# Fitting a nanobody to a Dabb family protein

A protein surface that mixes hydrocarbon with polar groups poses a double problem: a binder must cover the nonpolar parts closely while finding partners for the polar groups it buries. This site, on a Dabb family protein from Mycobacteriaceae, offers helical isoleucine, proline and leucine side chains, lysines and an arginine, and loops bearing amides and backbone carbonyls. All structures here are computer models, and all binding effects are predicted by scoring them, not measured.

Target sequence: MDRQPSGITHIVAFRYRPSTTDEQRAEVLNRFLALKEGCKRAGENYIVSLTGGDCTGSPEGLTAGFQQAFIVTFKDRGDFEYYLGAPFASPFDPAHDKFKKFAIPLLSVDEQGNTNGAMVFDFCHTNGLMSAGGYR

Starting nanobody: QVQLVESGGGLVQPGGSLRLSCVASGFPPGVYLLNWFRQAPGKEREFVAGVFTGSDITYYADSVKGRFTVSRDDAKNTVYLQMNSLKPEDTGVYYCKRQYWSSKEALWGQGTQVTVSS

A model of the two together, with the target as the first chain:
């Protein structure tokens, strides 16, 4: 089966511990947005696009307490896995690794200590409408 | 081979202090939750304190705040629990739990006994 490279969209939402301050949440937002320019592979920026923000004031009440969301796009799986880091790639992006060490401890956890304050949804880009024969 | 080994437990009088250590080996790089739990006889394990690899942000159960301090030495793959002003209700087996931040799977140590009695 021949595979065709396709872009990948990485959607992330954060929910924070009650003890996480407004200042810490703002800093996570700022640091996440800064990854667009800070993430490099062999000296070059590789993130295709990165947007995000607070979802304060979402009127439908369907956020499940998540407060920030981000959309990151990559041109292919190689860059995506380099961004994700261990165990998906070695070597991996040190800027994103540093960001994770700052942000992850601030996220909400359940009573067992499991992080439940990160929601992630990834999808490969579809080129046009899907036919009955599946992917190209 | 991944391993967790706790040490530092013992018998101590009320008001005393103990320092527990948990040494990890064999874990790949990543962000890990480094938690201490305890279990009194006939009770469920309960959270005591925690910290993440690479972070100085710490968390405590209400019952130990101000008395216990969790800390870490990432170079030695070790997490510590400094227990001060110990009370008889702190008696139990103390367990180290290490868990990759996004995994529901965790590794537990064998436990170390802490007994606070006059």

Numbering is sequential along each chain, not by an antibody scheme. At the start, the binder's Val31, Phe52, Ser55 and Ile57 lie against the target's helical residues Lys101, Ile104, Pro105 and Leu106. Binder Tyr59 reaches target Arg17, while CDR3 meets the target's loops and Ile104. Each step replaces binder residues in the reference, the best design so far.

## Step 1: Pro28→Thr/Val31→Ile

The modelled interface improves with this pair of CDR1 replacements. Position 28 has no steady target contact as either residue. Val31 rests on the target's Lys101 and Ile104, and the longer Ile31 also reaches Lys100. Lysine has a hydrocarbon stem beneath its charged tip, so an extra methylene may find useful packing there, although a change in the loop from losing proline could also contribute. Both replacements enter the reference.

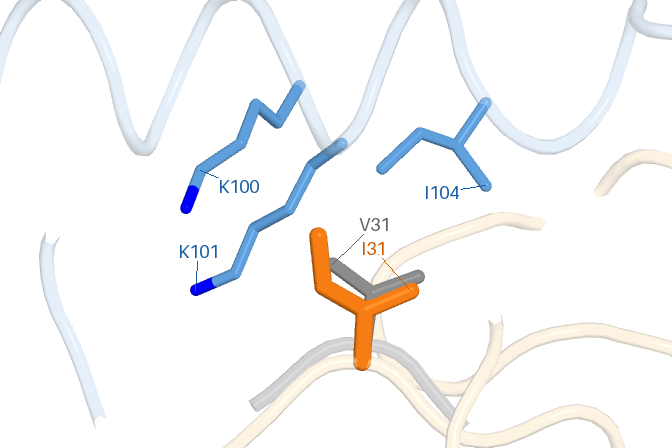
Val31→Ile beside target Lys100, Lys101 and Ile104, with the old side chain gray, the new one orange and target residues blue. These views use one predicted model apiece and draw its polar contacts as dashes; some don't hold up in repeat predictions, and the text doesn't count them.

## Step 2: Ser55→Ile

This CDR2 replacement is predicted to be strongly deleterious. Ser55 sits against the target's Pro105, but with isoleucine the model finds no reliable binding arrangement. A proline ring might seem to invite a hydrophobic partner; one possible reading is that this loop position cannot accommodate a bulky, branched one. Serine stays.

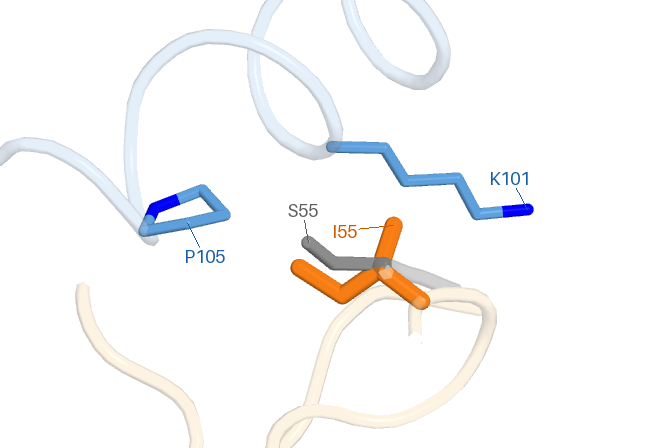
Ser55→Ile near target Lys101 and Pro105.

## Step 3: Phe52→Asn/Ser55→Asp

The variant scores far below the reference. In CDR2, Phe52 covers the target's Ile104 and Pro105, whereas Asn52 only grazes Gly113. Asp55 keeps the Pro105 contact and forms a salt bridge with target Arg17, but the binder shifts. It gains packing on target Gln112 and Asn114 while Ile57 leaves Leu106 and Tyr59 loses its Arg17 packing and its hydrogen bond to the Pro105 backbone. The new charge pair apparently cannot repay these losses.

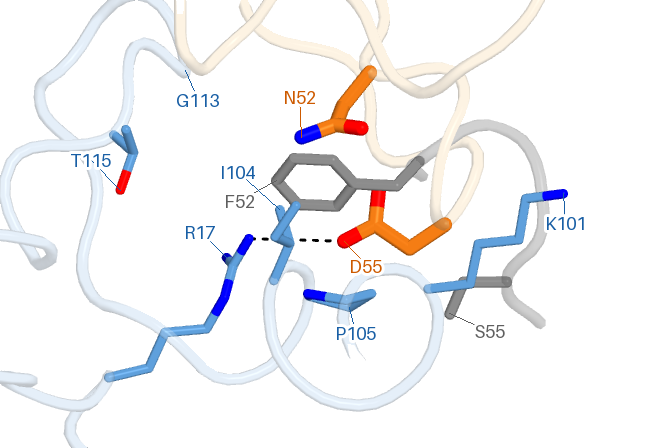
Phe52→Asn/Ser55→Asp with target Arg17, Lys101, Ile104, Pro105, Gly113 and Thr115.

## Step 4: Ile31→Ala/Gln99→Glu

Here the modelled interface deteriorates sharply. In the reference, Ile31 lies on the target's helix and Gln99, in CDR3, hydrogen-bonds to target Asn114; the variant cannot be placed with confidence. Alanine removes most of the packing surface, and glutamate exchanges an amide for a charge that cannot donate a hydrogen bond. Either could be responsible.

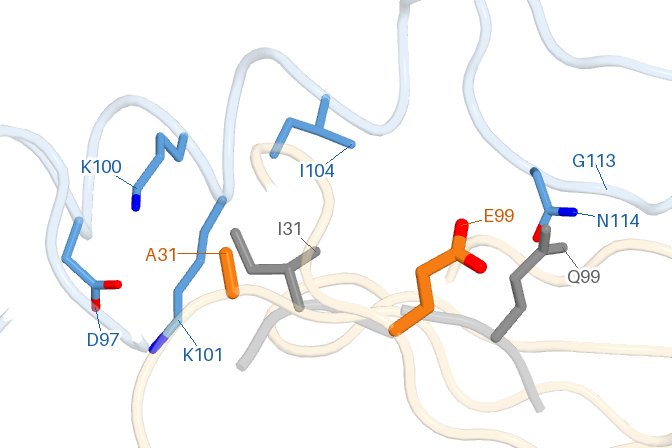
Ile31→Ala/Gln99→Glu with target Asp97, Lys100, Lys101, Ile104, Gly113 and Asn114.

## Step 5: Gly54→Asn/Tyr100→Phe

This pair scores below the reference. Position 54, in CDR2, only brushes the target's Lys101 before and after. Binder Tyr100, in CDR3, hydrogen-bonds to the backbone of target Ala86, while phenylalanine, lacking the hydroxyl, holds no steady contact. The cost could arise there or from giving up glycine's backbone freedom.

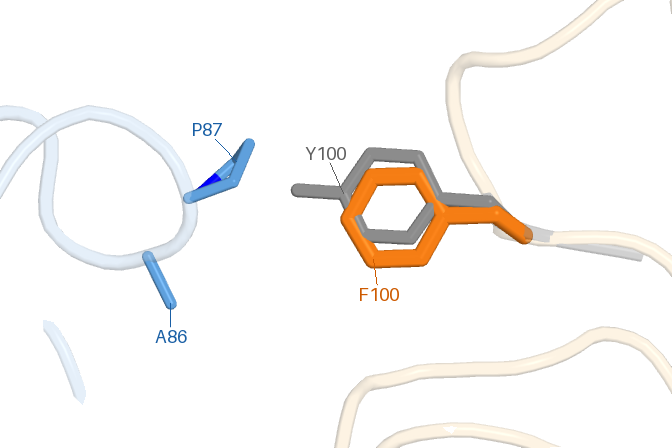
Tyr100→Phe near target Ala86 and Pro87.

## Step 6: Tyr59→Trp/Gln99→Thr

The prediction for these replacements is strongly deleterious. Tyr59, in CDR2, lies against the target's Arg17 and hydrogen-bonds to both Arg17 and the Pro105 backbone, while Gln99 bonds to target Asn114. No dependable model of the variant complex emerges. Tryptophan is larger and puts its donor elsewhere, and threonine is shorter than glutamine, so both polar anchors may be disturbed.

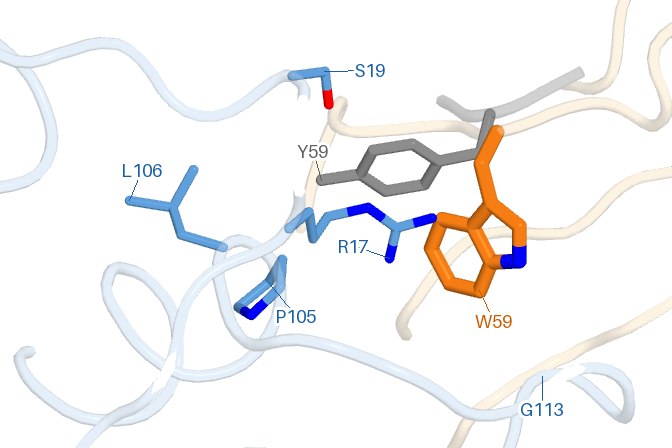
Tyr59→Trp with target Arg17, Ser19, Pro105, Leu106 and Gly113.

## Step 7: Gln99→His

With histidine at position 99, the modelled interface deteriorates. Yet His99 keeps the hydrogen bond to the target's Asn114 and adds packing against it, so the contacts do not explain the result. A rigid ring may fit less comfortably than a flexible amide. The reference retains glutamine.

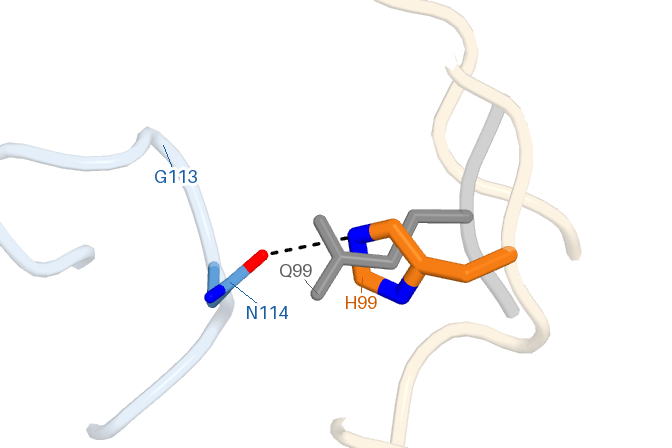
Gln99→His beside target Gly113 and Asn114.

## Step 8: Tyr32→Gln

This CDR1 replacement is predicted to be beneficial. Neither residue contacts the target steadily, and the changes appear elsewhere. Binder Pro29 and Tyr100 now lie against target Pro87, and framework Phe37 meets target Gln112. In exchange, Ile31 leaves target Ile104 and Tyr100 gives up its bond to Ala86, which is evidently dispensable. The effect is probably indirect, through how the binder's loops settle. Gln32 joins the reference.

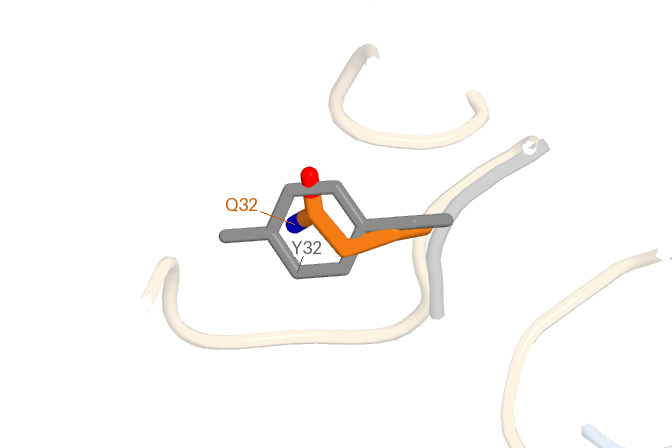
Tyr32→Gln, with no target residue close enough to be drawn.

## Step 9: Gly54→Tyr/Tyr100→Leu

Together these score far below the reference. Tyr54 makes fuller contact with the target's Lys101 than glycine does, but Leu100 loses tyrosine's packing on target Pro87. Flat aromatic rings stack well against proline, which leucine may be unable to imitate. A large side chain at 54 could also strain CDR2.

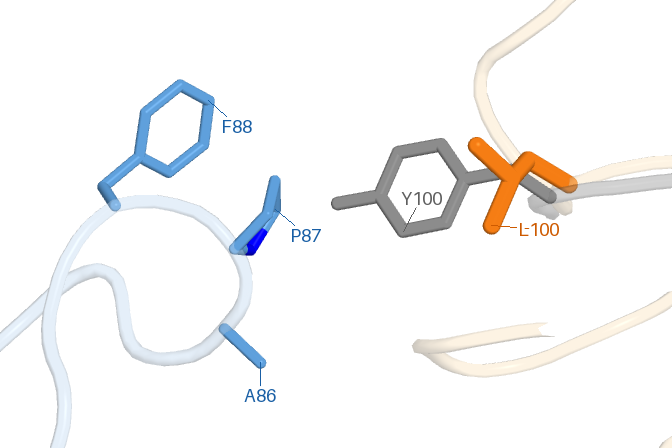
Tyr100→Leu near target Ala86, Pro87 and Phe88.

## Step 10: Trp101→Tyr/Lys104→Ser

The modelled interface deteriorates greatly with these CDR3 replacements. Binder Trp101 spans the target's Ile104, Thr115 and Ala118, and its backbone hydrogen-bonds to Thr115; tyrosine retains only Ile104. Shortening binder Lys104 to serine removes its packing on target Asn114. Binder Asn35 gains a bond to the target's Gly113 backbone, but Tyr59 loses its bond to Pro105. The smaller side chains seem to leave too much surface uncovered.

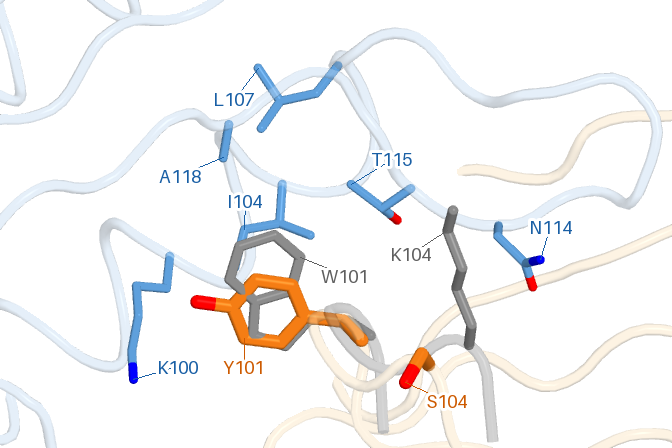
Trp101→Tyr/Lys104→Ser with target Lys100, Ile104, Leu107, Asn114, Thr115 and Ala118.

## Step 11: Leu33→Ser/Ile57→Leu

This combination scores above the reference. Leu33, in CDR1, only skims the target's Gly113 and Thr115, and serine has no steady contact. In CDR2, Leu57 touches the same target residues as Ile57, Pro105 and Leu106, so the contacts offer no clear explanation. Leucine branches farther from the backbone and may fit better, or serine may remove poorly used hydrophobic bulk. Both are carried forward.

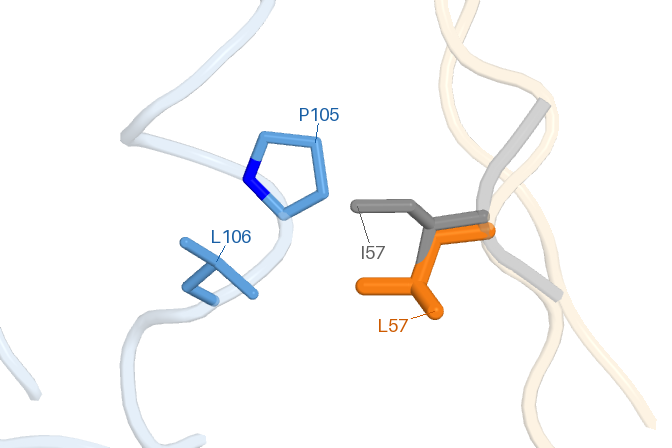
Ile57→Leu against target Pro105 and Leu106.

## Step 12: Asn35→Tyr/Ser55→Ala

These replacements are predicted to be highly deleterious. In the reference, Asn35 of CDR1 lightly touches the target's Gly113, and Ser55 now only grazes Lys101 and Pro105. The variant has no trustworthy binding geometry. Tyrosine may crowd the target loop, or serine's hydroxyl may help shape CDR2; light contact need not mean freedom to change.

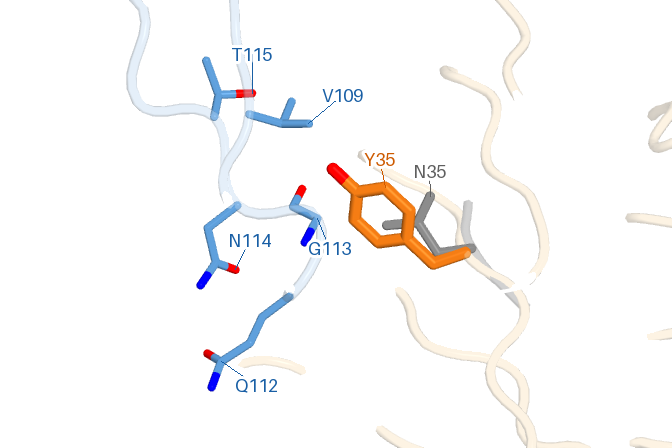
Asn35→Tyr, laid onto the earlier design's pose, with target Val109, Gln112, Gly113, Asn114 and Thr115.

## Step 13: Gly30→Asn/Phe52→Val

The result falls far below the reference. Gly30, in CDR1, makes glancing contact with the target's Ala86, and Phe52 covers Ile104 and Pro105; the variant does not settle convincingly on the target. Valine is hydrophobic but, like asparagine in step 3, lacks the ring's reach and breadth. That suggests size matters at 52, though losing Gly30 may share the blame.

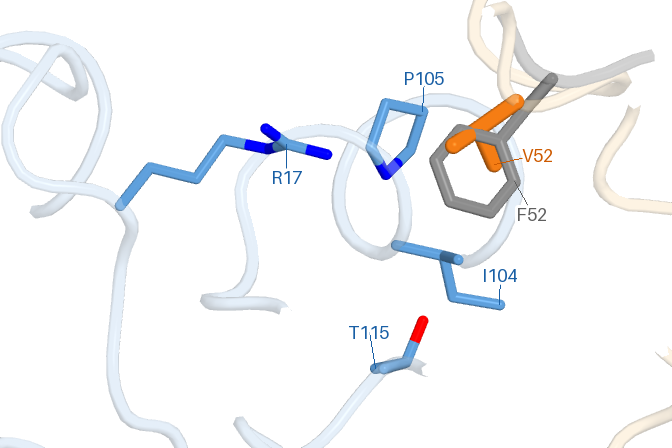
Phe52→Val, laid onto the earlier design's pose, with target Arg17, Ile104, Pro105 and Thr115.

## Step 14: Gly54→Ser/Leu57→Ile

A large deterioration of the modelled interface follows. Ser54 turns a marginal contact with the target's Lys101 into packing, and Ile57 still meets Pro105 and Leu106, so no lost contact accounts for it. CDR2 may need glycine's flexibility, leucine's shape, or both.

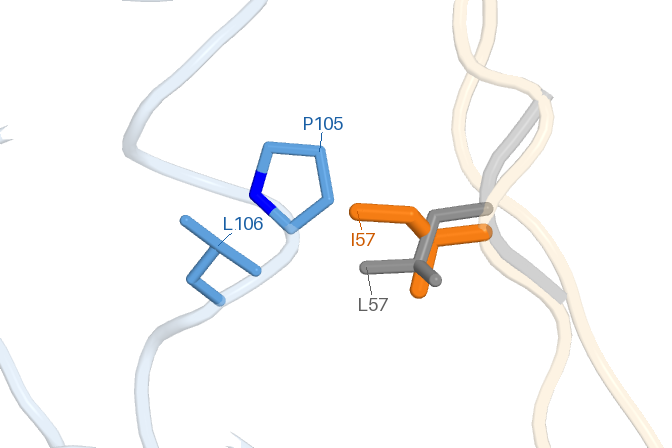
Leu57→Ile against target Pro105 and Leu106.

## Step 15: Ile31→Tyr/Trp101→Val

The predicted effect is severely deleterious. Ile31 lies along the target's Lys100 and Lys101, and binder Trp101 bridges target Ile104, Thr115 and Ala118. With both replaced, the model cannot locate the binder reliably. Valine is probably too small to stand in for the indole, and tyrosine may be too large beside the helix.

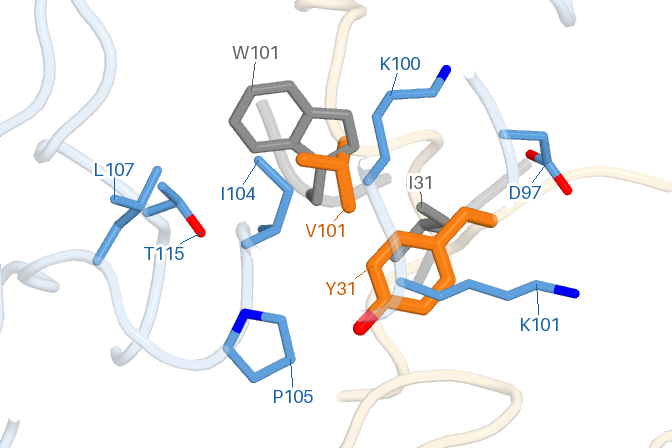
Ile31→Tyr/Trp101→Val with target Asp97, Lys100, Lys101, Ile104, Pro105, Leu107 and Thr115.

## Step 16: Tyr100→Phe/Trp101→Tyr

Although both CDR3 residues stay aromatic, the variant scores far below the reference. Phe100 keeps only a faint contact with the target's Pro87. Tyr101 again holds target Ile104 but loses Thr115 and Ala118, and binder Gln99 loses its bond to target Asn114. The repeat of step 10's pattern suggests that a single ring cannot cover tryptophan's patch.

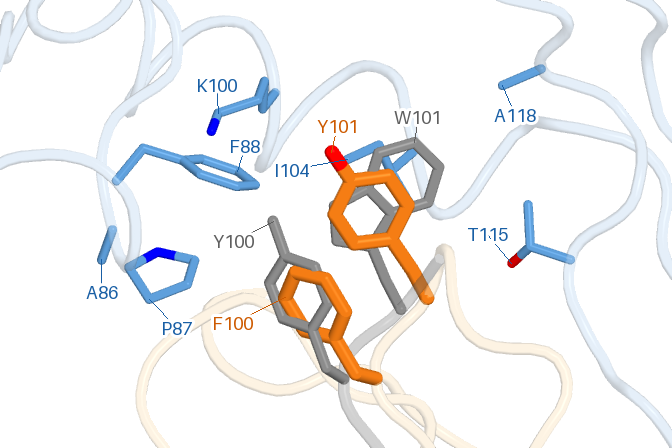
Tyr100→Phe/Trp101→Tyr with target Ala86, Pro87, Phe88, Lys100, Ile104, Thr115 and Ala118.

## Step 17: Ile31→Val/Leu57→Ile

Restoring these starting residues makes the modelled interface deteriorate markedly. Val31 keeps the target's Lys100 and Lys101 and adds Ile104, while Ile57 keeps Pro105 and Leu106. Elsewhere, binder Pro29 gains target Phe92, Asn35 bonds to the Gly113 backbone, and Phe47 replaces Phe37 against Gln112. However, binder Lys97 and Gln99 lose their hydrogen bonds to the Gln112 backbone and Asn114, respectively. Small changes in shape may thus unsettle polar contacts some distance away.

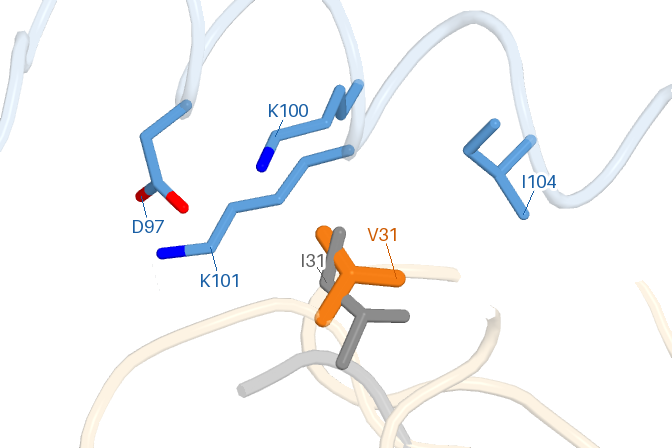
Ile31→Val with target Asp97, Lys100, Lys101 and Ile104.

## The resulting design

The best design is the reference from step 11, carrying Pro28→Thr/Val31→Ile/Tyr32→Gln/Leu33→Ser/Ile57→Leu. It scores far above the starting nanobody, and its interface is modelled with confidence.

Final sequence: QVQLVESGGGLVQPGGSLRLSCVASGFTPGIQSLNWFRQAPGKEREFVAGVFTGSDLTYYADSVKGRFTVSRDDAKNTVYLQMNSLKPEDTGVYYCKRQYWSSKEALWGQGTQVTVSS

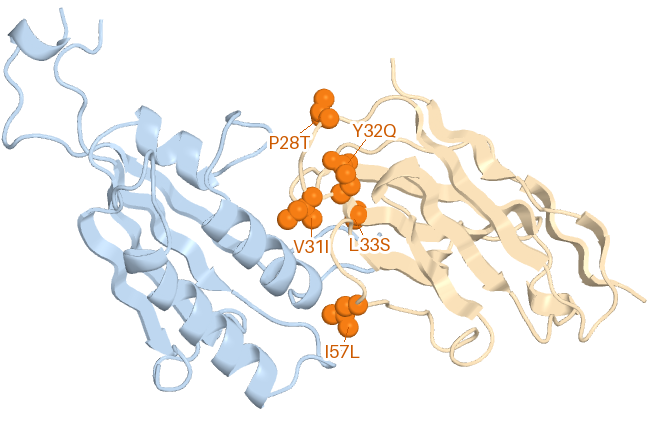
The whole final complex, with the target pale blue, the binder pale orange and side chains that differ from the start as orange spheres.

## What this target wants from a binder

The predictions favor closely fitted nonpolar cover for the target's helical surface: binder Ile31 along the stems of Lys100 and Lys101, Phe52 over Ile104 and Pro105, and Leu57 on Pro105 and Leu106. They favor a broad indole at binder 101, spanning target Ile104, Thr115 and Ala118, and a tyrosine at binder 100 against target Pro87.

Around this packing, the favored design places polar anchors. Binder Tyr59 lies on target Arg17 and bonds to the Pro105 backbone, Lys97 bonds to the Gln112 backbone and Asn114, and Gln99 also bonds to Asn114. Framework Phe37 rests on target Gln112. Away from direct contact, glutamine is preferred to tyrosine at binder 32.

The predictions argue against shrinking the aromatic residues at binder 52 and 101, replacing Gly54 or Gln99, adding bulk at 35 or 55, and returning to isoleucine at 57. Most of these lessons rest on paired replacements; only Ser55→Ile, Gln99→His and Tyr32→Gln are tested alone. An added contact, even a salt bridge, does not by itself make a better modelled interface, and the favored designs are those that keep the helix covered and the polar anchors in place together.